# Side-chain swaps in a minibinder against a PadR domain protein

The target is the transcription regulator PadR N-terminal domain-containing protein.

Target sequence: MPFCCDMRGMLSFQILWLLSKRPMNGQEICREIARRKGRGPTPGTIYPALKELRKRGLVRMERAGRETRHSLSERGREGLDKACRYFISAFGEILAEYGKFLEKGARISEGKSSP

Starting binder sequence: DKKKFKKLEKKFNRISEKLRKLLRKPDDYSKKDVEEIEKMFDELIKIFSKMLELIFSGDIPEQ

All structures and outcomes described here are computed predictions, and none has been measured in an experiment.

## Candidate 1: D28→E

Were the binder to carry D28→E, how would it fare relative to the parent, meaning the best design so far?

Result: Likely on par, so the starting design remains the parent. Binder position 28 lies in a loop, and neither aspartate nor the longer glutamate makes lasting contact with the target.

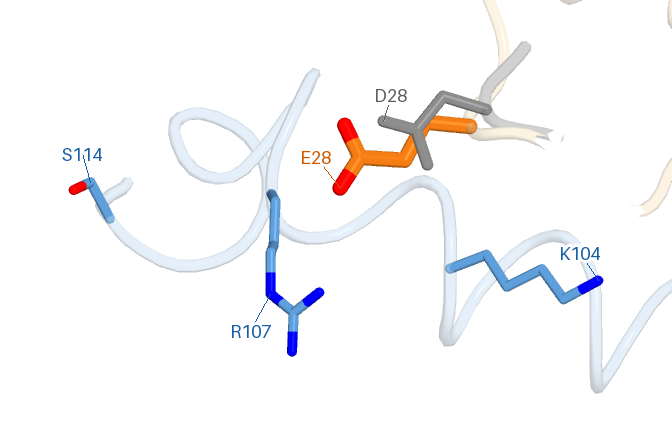
D28→E with target K104, R107 and S114, showing the old side chain in gray, the new one in orange and target residues in blue. In every panel, a dashed line is a polar contact in that particular model; the text follows the consensus of the predictions, so the two can differ.

## Candidate 2: F12→I + F48→R + L52→V

Could F12→I + F48→R + L52→V cost the binder some of its grip?

Result: Yes, the predicted grip loosens greatly. In the parent, F12 on helix 1 and F48 on helix 2 share target A90 and F91. Binder F48 also covers target M10, Y86 and F87, while binder L52 meets target G9, M10, F13 and A83. The candidate cannot be placed reliably, so its contacts are unknown. Putting a charge into this hydrophobic patch while shrinking its neighbours is a plausible cause.

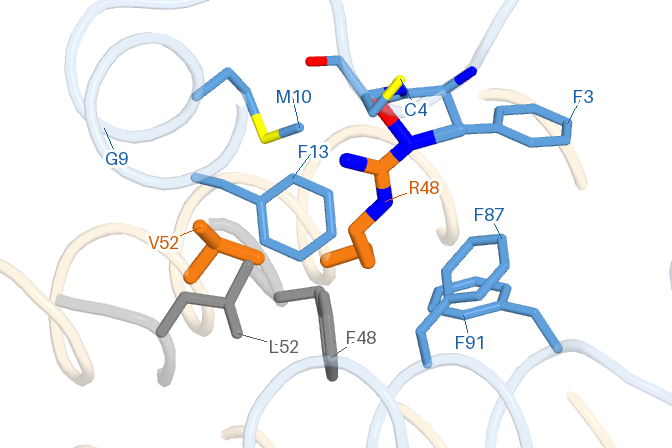
F48→R + L52→V with target G9, M10, F13, F87 and F91.

## Candidate 3: F5→I + L23→R + Y29→R

Would F5→I + L23→R + Y29→R help or hurt the interaction?

Result: It is predicted to hurt badly. On binder helix 1, I5 only grazes target Y86, where F5 rested, and R23 keeps target Y98 but loses E97 and F101. Binder loop residue 29 lets go of target F101 and K104, and binder R24 loses its salt bridge to target E97. Uncovering aromatic rings probably outweighs the new contact between binder L19 and target Y98.

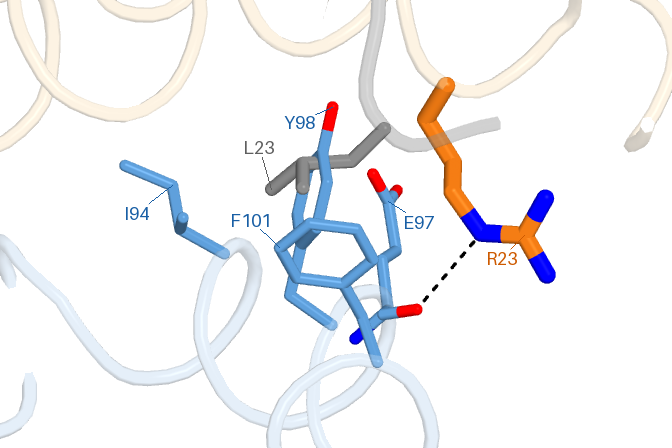
L23→R with target I94, E97, Y98 and F101.

## Candidate 4: I37→V

Does I37→V enhance binding to the target?

Result: No, predicted binding is essentially unaltered, and the parent stays. The smaller valine on helix 2 still reaches target Y98 and F101. Binder F41 loses touch with target Y98 at no evident cost.

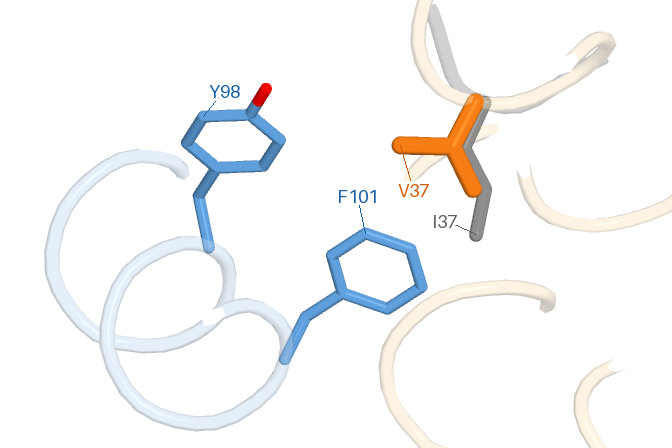
I37→V with target Y98 and F101.

## Candidate 5: D1→N + R20→Q + K46→H

If we swap in D1→N + R20→Q + K46→H, does the binder hold on any differently?

Result: Yes, it is predicted to hold on better, and this candidate becomes the parent. On binder helix 2, H46 settles against target M1, D6 and M7, whereas lysine only brushed D6 and M7. On helix 1, Q20 gives up arginine's salt bridges to target E93 and E97 but still lies against E93 and I94. Binder residue 1 stays out of contact.

Elsewhere, the backbone of binder I60 gains a hydrogen bond to target K82, and binder E62 forms a salt bridge with target R85. The closer fit at position 46 may contribute, but no single swap can take the credit.

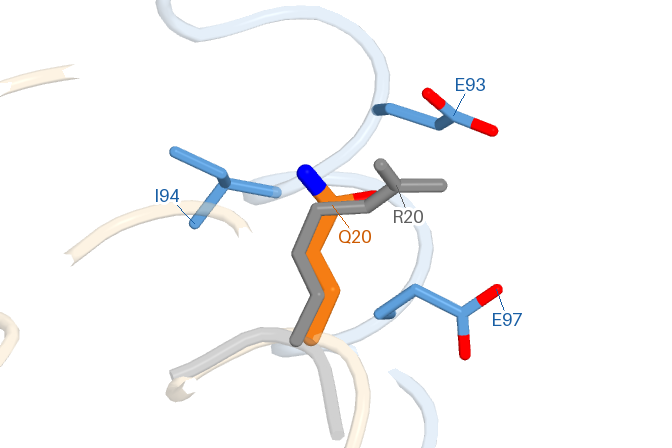
R20→Q with target E93, I94 and E97.

## Candidate 6: E9→Y + H46→W + F56→N

How would a binder carrying E9→Y + H46→W + F56→N compare with the parent?

Result: Likely far worse. The parent's F56, on helix 2, nestles among target S12, F13, L16, L58, G79 and A83. Its H46 meets target M1, D6 and M7, and its E9 skims target Y86. No dependable placement emerges for the candidate. A small, polar asparagine seems ill suited to that largely hydrophobic pocket, though the bulkier rings at binder positions 9 and 46 may also matter.

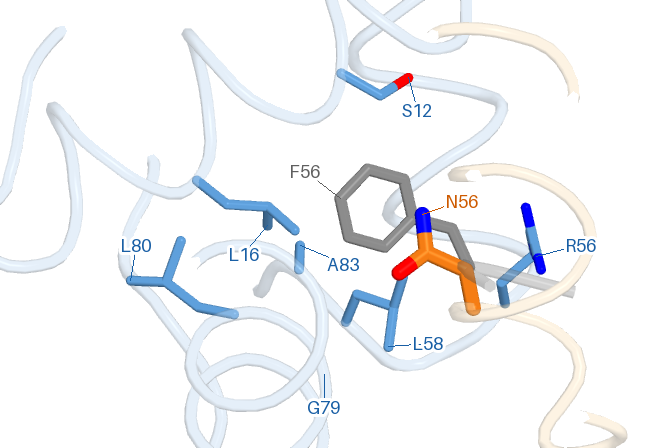
F56→N with target S12, L16, L58, G79 and A83.

## Candidate 7: S49→T

Could S49→T weaken the binder's grip?

Result: Yes, the modelled grip loosens sharply. Binder S49, on helix 2, sits against target M7 and M10 and hydrogen-bonds to the backbone of G9 and M10. Threonine retains a hydroxyl yet loses those bonds, touching only target G9, and binder I45 and H46 both come off target M7. The likely explanation is that an extra methyl group has no room so close to the target's backbone.

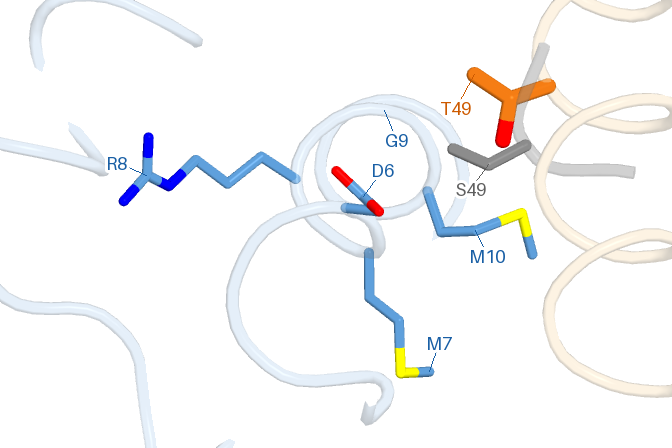
S49→T with target D6, M7, R8, G9 and M10.

## Candidate 8: D42→S

Would D42→S help or hurt the interaction?

Result: Neither, really, according to the prediction, and the parent stays. Binder D42 on helix 2 touches target M1, which serine no longer steadily reaches. The salt bridge from binder E62 to target R85 also disappears, suggesting that neither contact carries much weight.

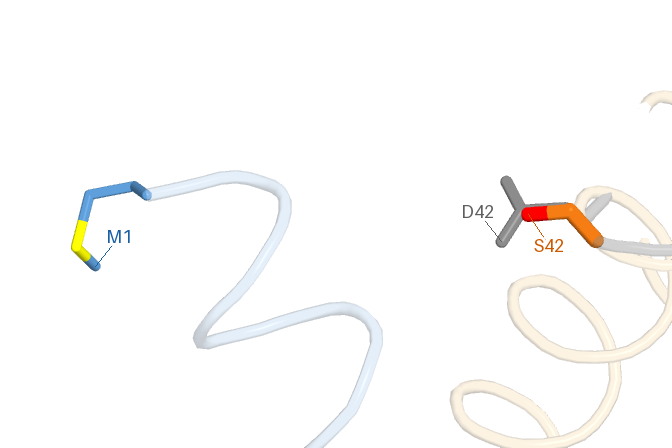
D42→S with target M1.

## Candidate 9: Q20→N + E53→Y + F56→E

Does Q20→N + E53→Y + F56→E enhance binding?

Result: No, it greatly reduces predicted binding. Binder N20 loses target I94. Binder E56 hydrogen-bonds to the backbone of target F13 but abandons target L58, G79 and A83. On helix 2, binder Y53 keeps contact with target R8 and adds others, including hydrogen bonds with target E52 and R56. The new polar contacts apparently cannot repay the lost packing and the cost of a carboxylate in a greasy pocket.

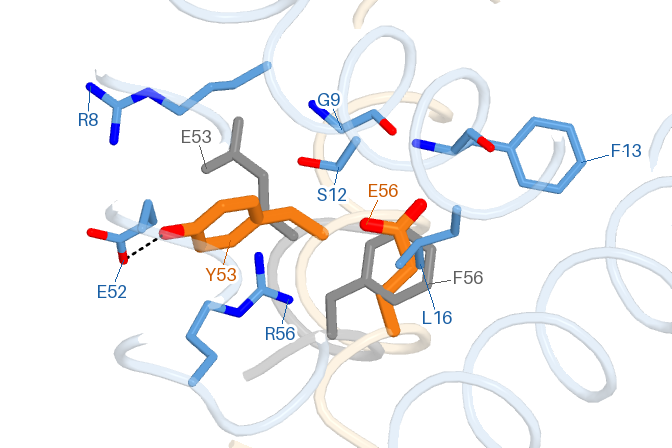
F56→E + E53→Y with target R8, S12, F13, L16, E52 and R56.

## Candidate 10: L19→F + L44→R + I45→M

With L19→F + L44→R + I45→M swapped in, does the binder hold on any differently?

Result: Yes, it is expected to lose much of its hold. On binder helix 2, R44 leaves target F91, where leucine rested, for I94 and a hydrogen bond to the A90 backbone. Binder M45 keeps target F91 but trades M7 for M10. On helix 1, F19 presses on target I94 and Y98, where leucine only grazed I94, and binder F41 loses target I94. Arginine's charge in this nonpolar cluster is a reasonable suspect, although it is not tested alone.

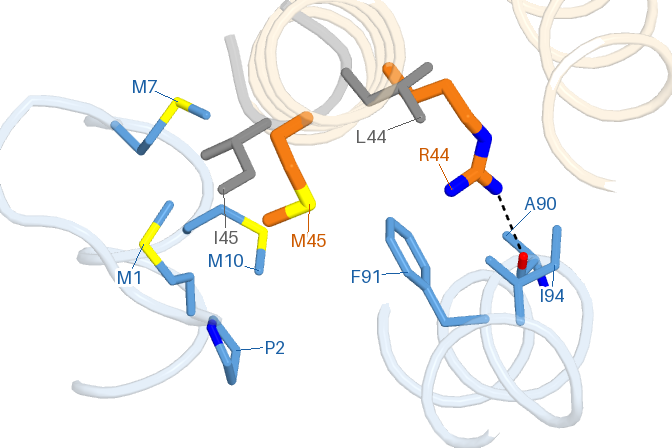
I45→M + L44→R with target M7, M10, A90, F91 and I94.

## Candidate 11: F12→Y

Were the binder to carry F12→Y, how would it fare relative to the parent?

Result: Likely worse. Tyrosine keeps target A90 and F91 and adds a hydrogen bond to the A90 backbone, but loses phenylalanine's contact with target I94. Binder R24 also stops resting against target E97. Burying a hydroxyl means stripping away its water, and the new bond may not make up for that and the shifted packing.

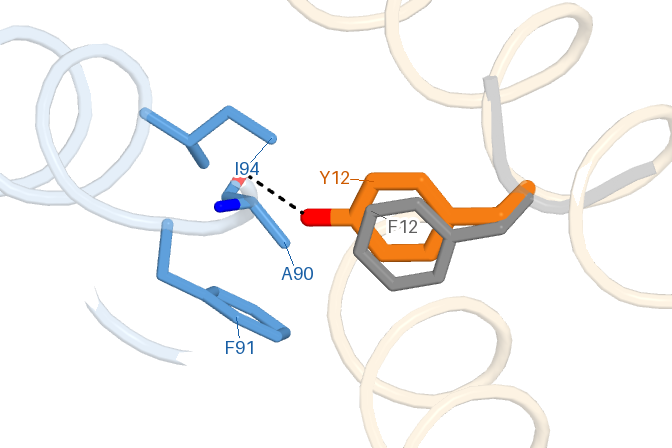
F12→Y with target A90, F91 and I94.

## Candidate 12: F12→W + R24→H + F48→N

Could F12→W + R24→H + F48→N cost the binder some grip?

Result: Yes, the computed grip is far looser. Binder N48 retains only target F91 from the broad patch that phenylalanine covered. On binder helix 1, W12 misses target I94, and H24 replaces salt bridges to target E93 and E97 with a hydrogen bond to E97. The lost ring at position 48 looks the likeliest cause, but the swaps' effects cannot be separated.

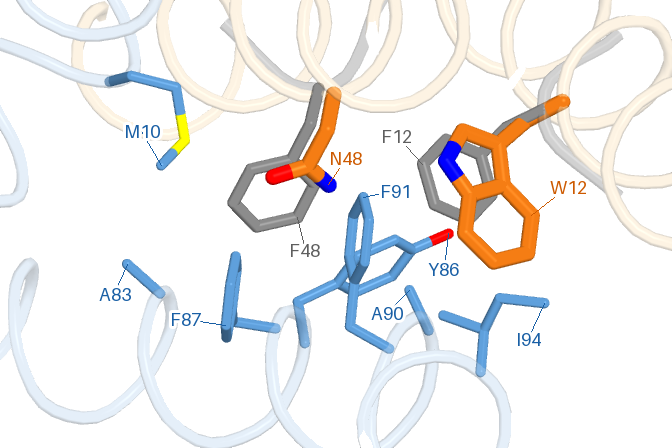
F48→N + F12→W with target M10, Y86, F87, A90, F91 and I94.

## Candidate 13: F48→L

Would F48→L help or hurt the interaction?

Result: It hurts the predicted interaction severely. Leucine still touches target Y86, F87 and F91 but falls short of M10 and A90. This lone swap suggests that being hydrophobic is not enough at binder position 48, where the reach and flat face of a ring seem to matter.

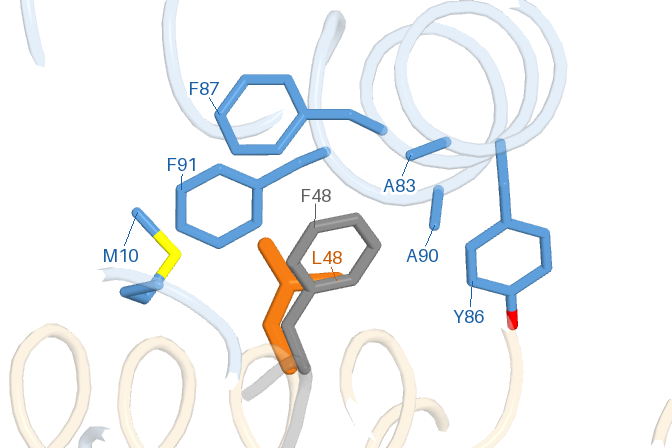
F48→L with target M10, Y86, F87, A90 and F91.

## Candidate 14: S16→N + H46→F + S49→T

Does S16→N + H46→F + S49→T enhance binding?

Result: No, modelled binding falls steeply. On binder helix 1, N16 makes fuller contact with target I94 than serine did. However, binder F46 leaves target M1, D6 and M7 for C4, and binder T49 again lacks the hydrogen bonds to the target's backbone. Since S49→T is very damaging alone, it could account for the outcome.

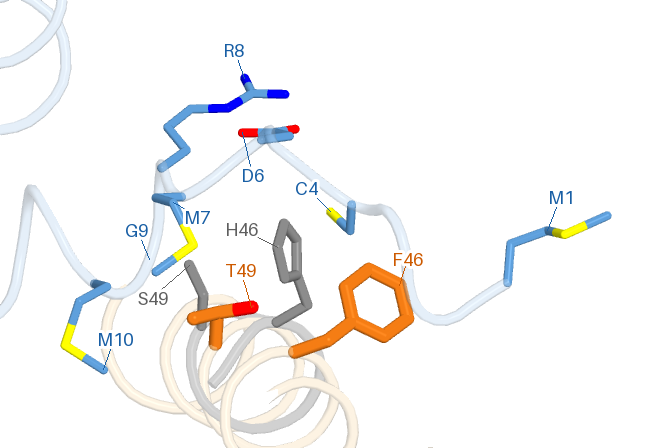
S49→T + H46→F with target C4, D6, M7, G9 and M10.

## Candidate 15: L52→M

If we swap in L52→M, does the binder hold on any differently?

Result: Yes, its predicted hold weakens. Methionine keeps target G9 and A83 but loses M10 and F13, and binder I55 slips off target Y86. Although binder F48 picks up target F13, branched leucine seems to fill this space better than a slender, flexible chain.

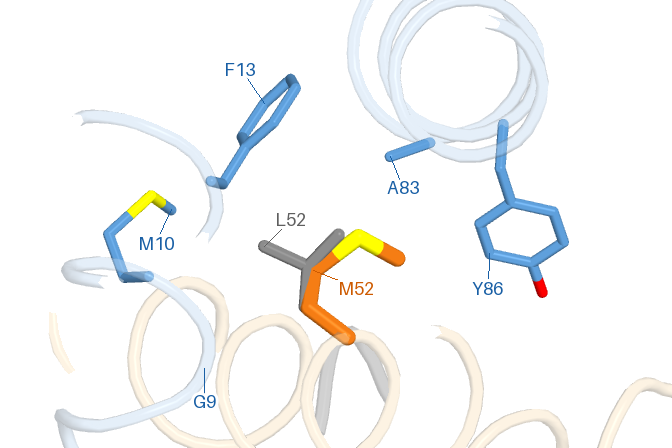
L52→M with target G9, M10, F13, A83 and Y86.

## Candidate 16: M51→Q

How would a binder carrying M51→Q compare with the parent?

Result: Likely better, and this candidate becomes the parent. Binder M51 on helix 2 has no lasting target contact, whereas glutamine lies against target Y86 and hydrogen-bonds to it. An amide is a good partner for a tyrosine hydroxyl, which probably explains the gain. Binder F48 exchanges target A90 for F13, and binder I55 and I60 give up some contact with target K82.

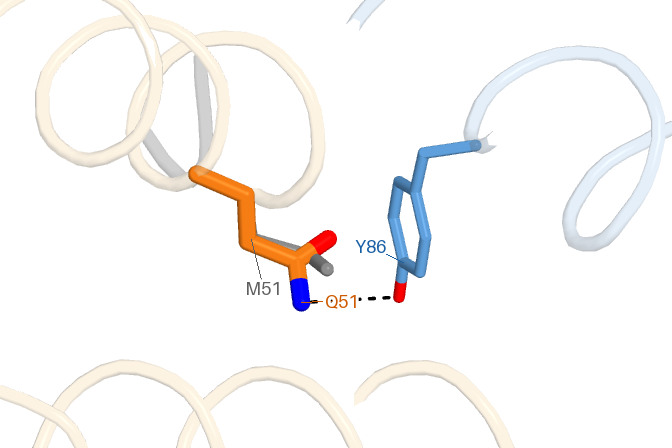
M51→Q with target Y86.

## Candidate 17: S16→A

Could S16→A loosen the binder's grip?

Result: No, the expected grip stays about as before, and the parent is kept. Serine and alanine both merely skim target I94, so the hydroxyl appears dispensable. Binder Q20 shifts from target E93 to a hydrogen bond with E97, without evident benefit.

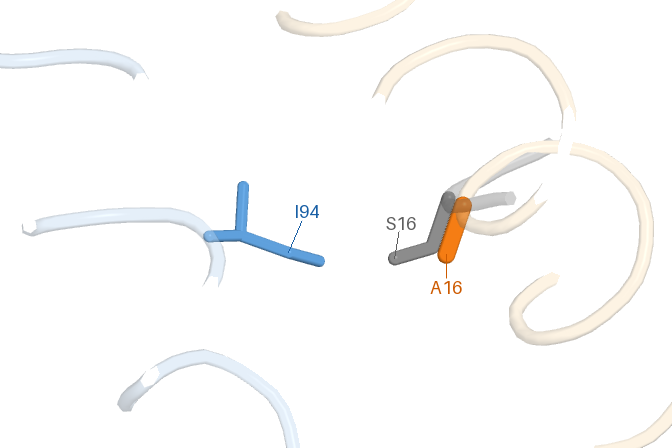
S16→A with target I94.

## Candidate 18: I37→V

Would I37→V help or hurt in the current parent?

Result: Neither, as modelled, and the swap is not carried forward. As in candidate 4, valine preserves isoleucine's contacts with target Y98 and F101, so the extra carbon seems to add little.

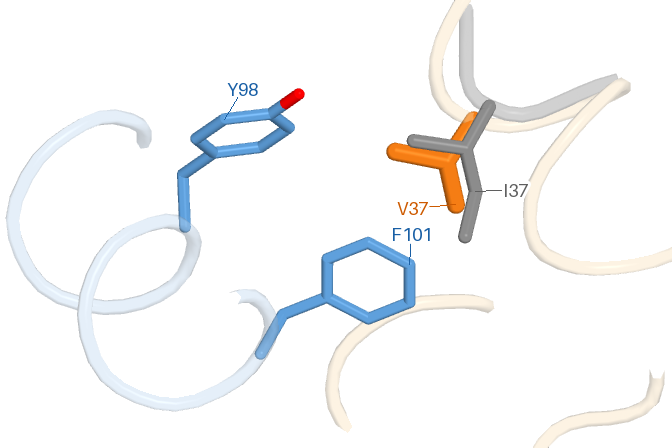
I37→V with target Y98 and F101.

## Candidate 19: D28→E + S30→T + K39→R

Does D28→E + S30→T + K39→R enhance binding?

Result: No, predicted binding is much the same, and the parent stands. In the binder's loop, E28 just brushes target K112 and position 30 remains out of contact, as does position 39 on helix 2. These conservative swaps probably sit too far from the interface to matter, and a new contact between binder I55 and target A83 brings no clear gain.

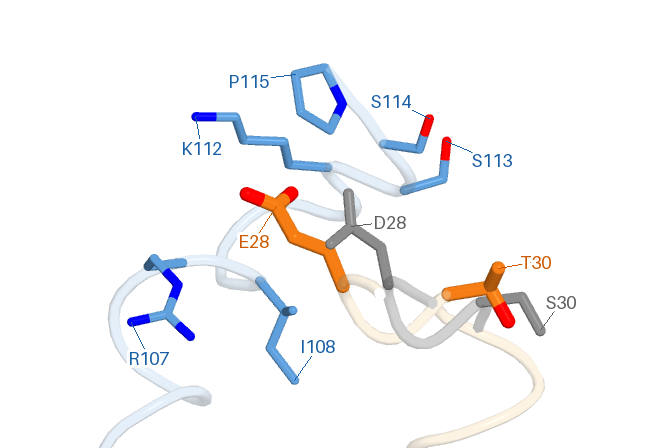
D28→E + S30→T with target R107, I108, K112 and S114.

## The resulting design

The best design overall is candidate 16, which carries D1→N + R20→Q + K46→H + M51→Q. Its interface is confidently modelled, and it is predicted to bind better than the starting design.

Final binder sequence: NKKKFKKLEKKFNRISEKLQKLLRKPDDYSKKDVEEIEKMFDELIHIFSKQLELIFSGDIPEQ

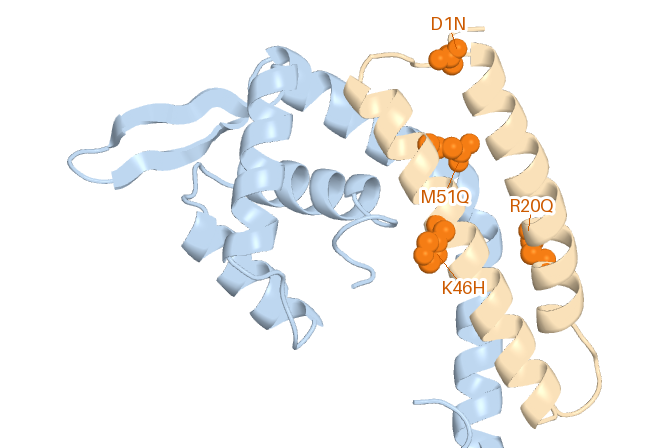
The whole final complex, with the target in pale blue, the binder in pale orange and the side chains that differ from the start as orange spheres.

## What this target wants from a binder

The predictions favor a closely fitted hydrophobic face centred on binder helix 2. Single swaps give the clearest evidence. They favor phenylalanine at binder position 48 against target M10, Y86, F87 and F91, and serine at 49, small enough to hydrogen-bond to the backbone of target G9 and M10. They also favor leucine over methionine at binder position 52, and phenylalanine over tyrosine at 12.

Combined swaps suggest, less directly, keeping binder F56 in the pocket around target F13, L16 and L58, binder L44 and I45 on target F91, and binder L23 and Y29 on target F101.

The predicted gains come from around this core. Glutamine at binder position 51 is favored as a partner for target Y86, and binder N1, Q20 and H46 are favored as a set. The modest swaps tried at binder positions 16, 28, 30, 37, 39 and 42 make little difference.

The predictions argue against putting charged or small polar side chains in the hydrophobic core, removing its rings, or adding a branch at binder position 49. A new hydrogen bond appears to help where the core packing survives, but not where it comes at the expense of that packing.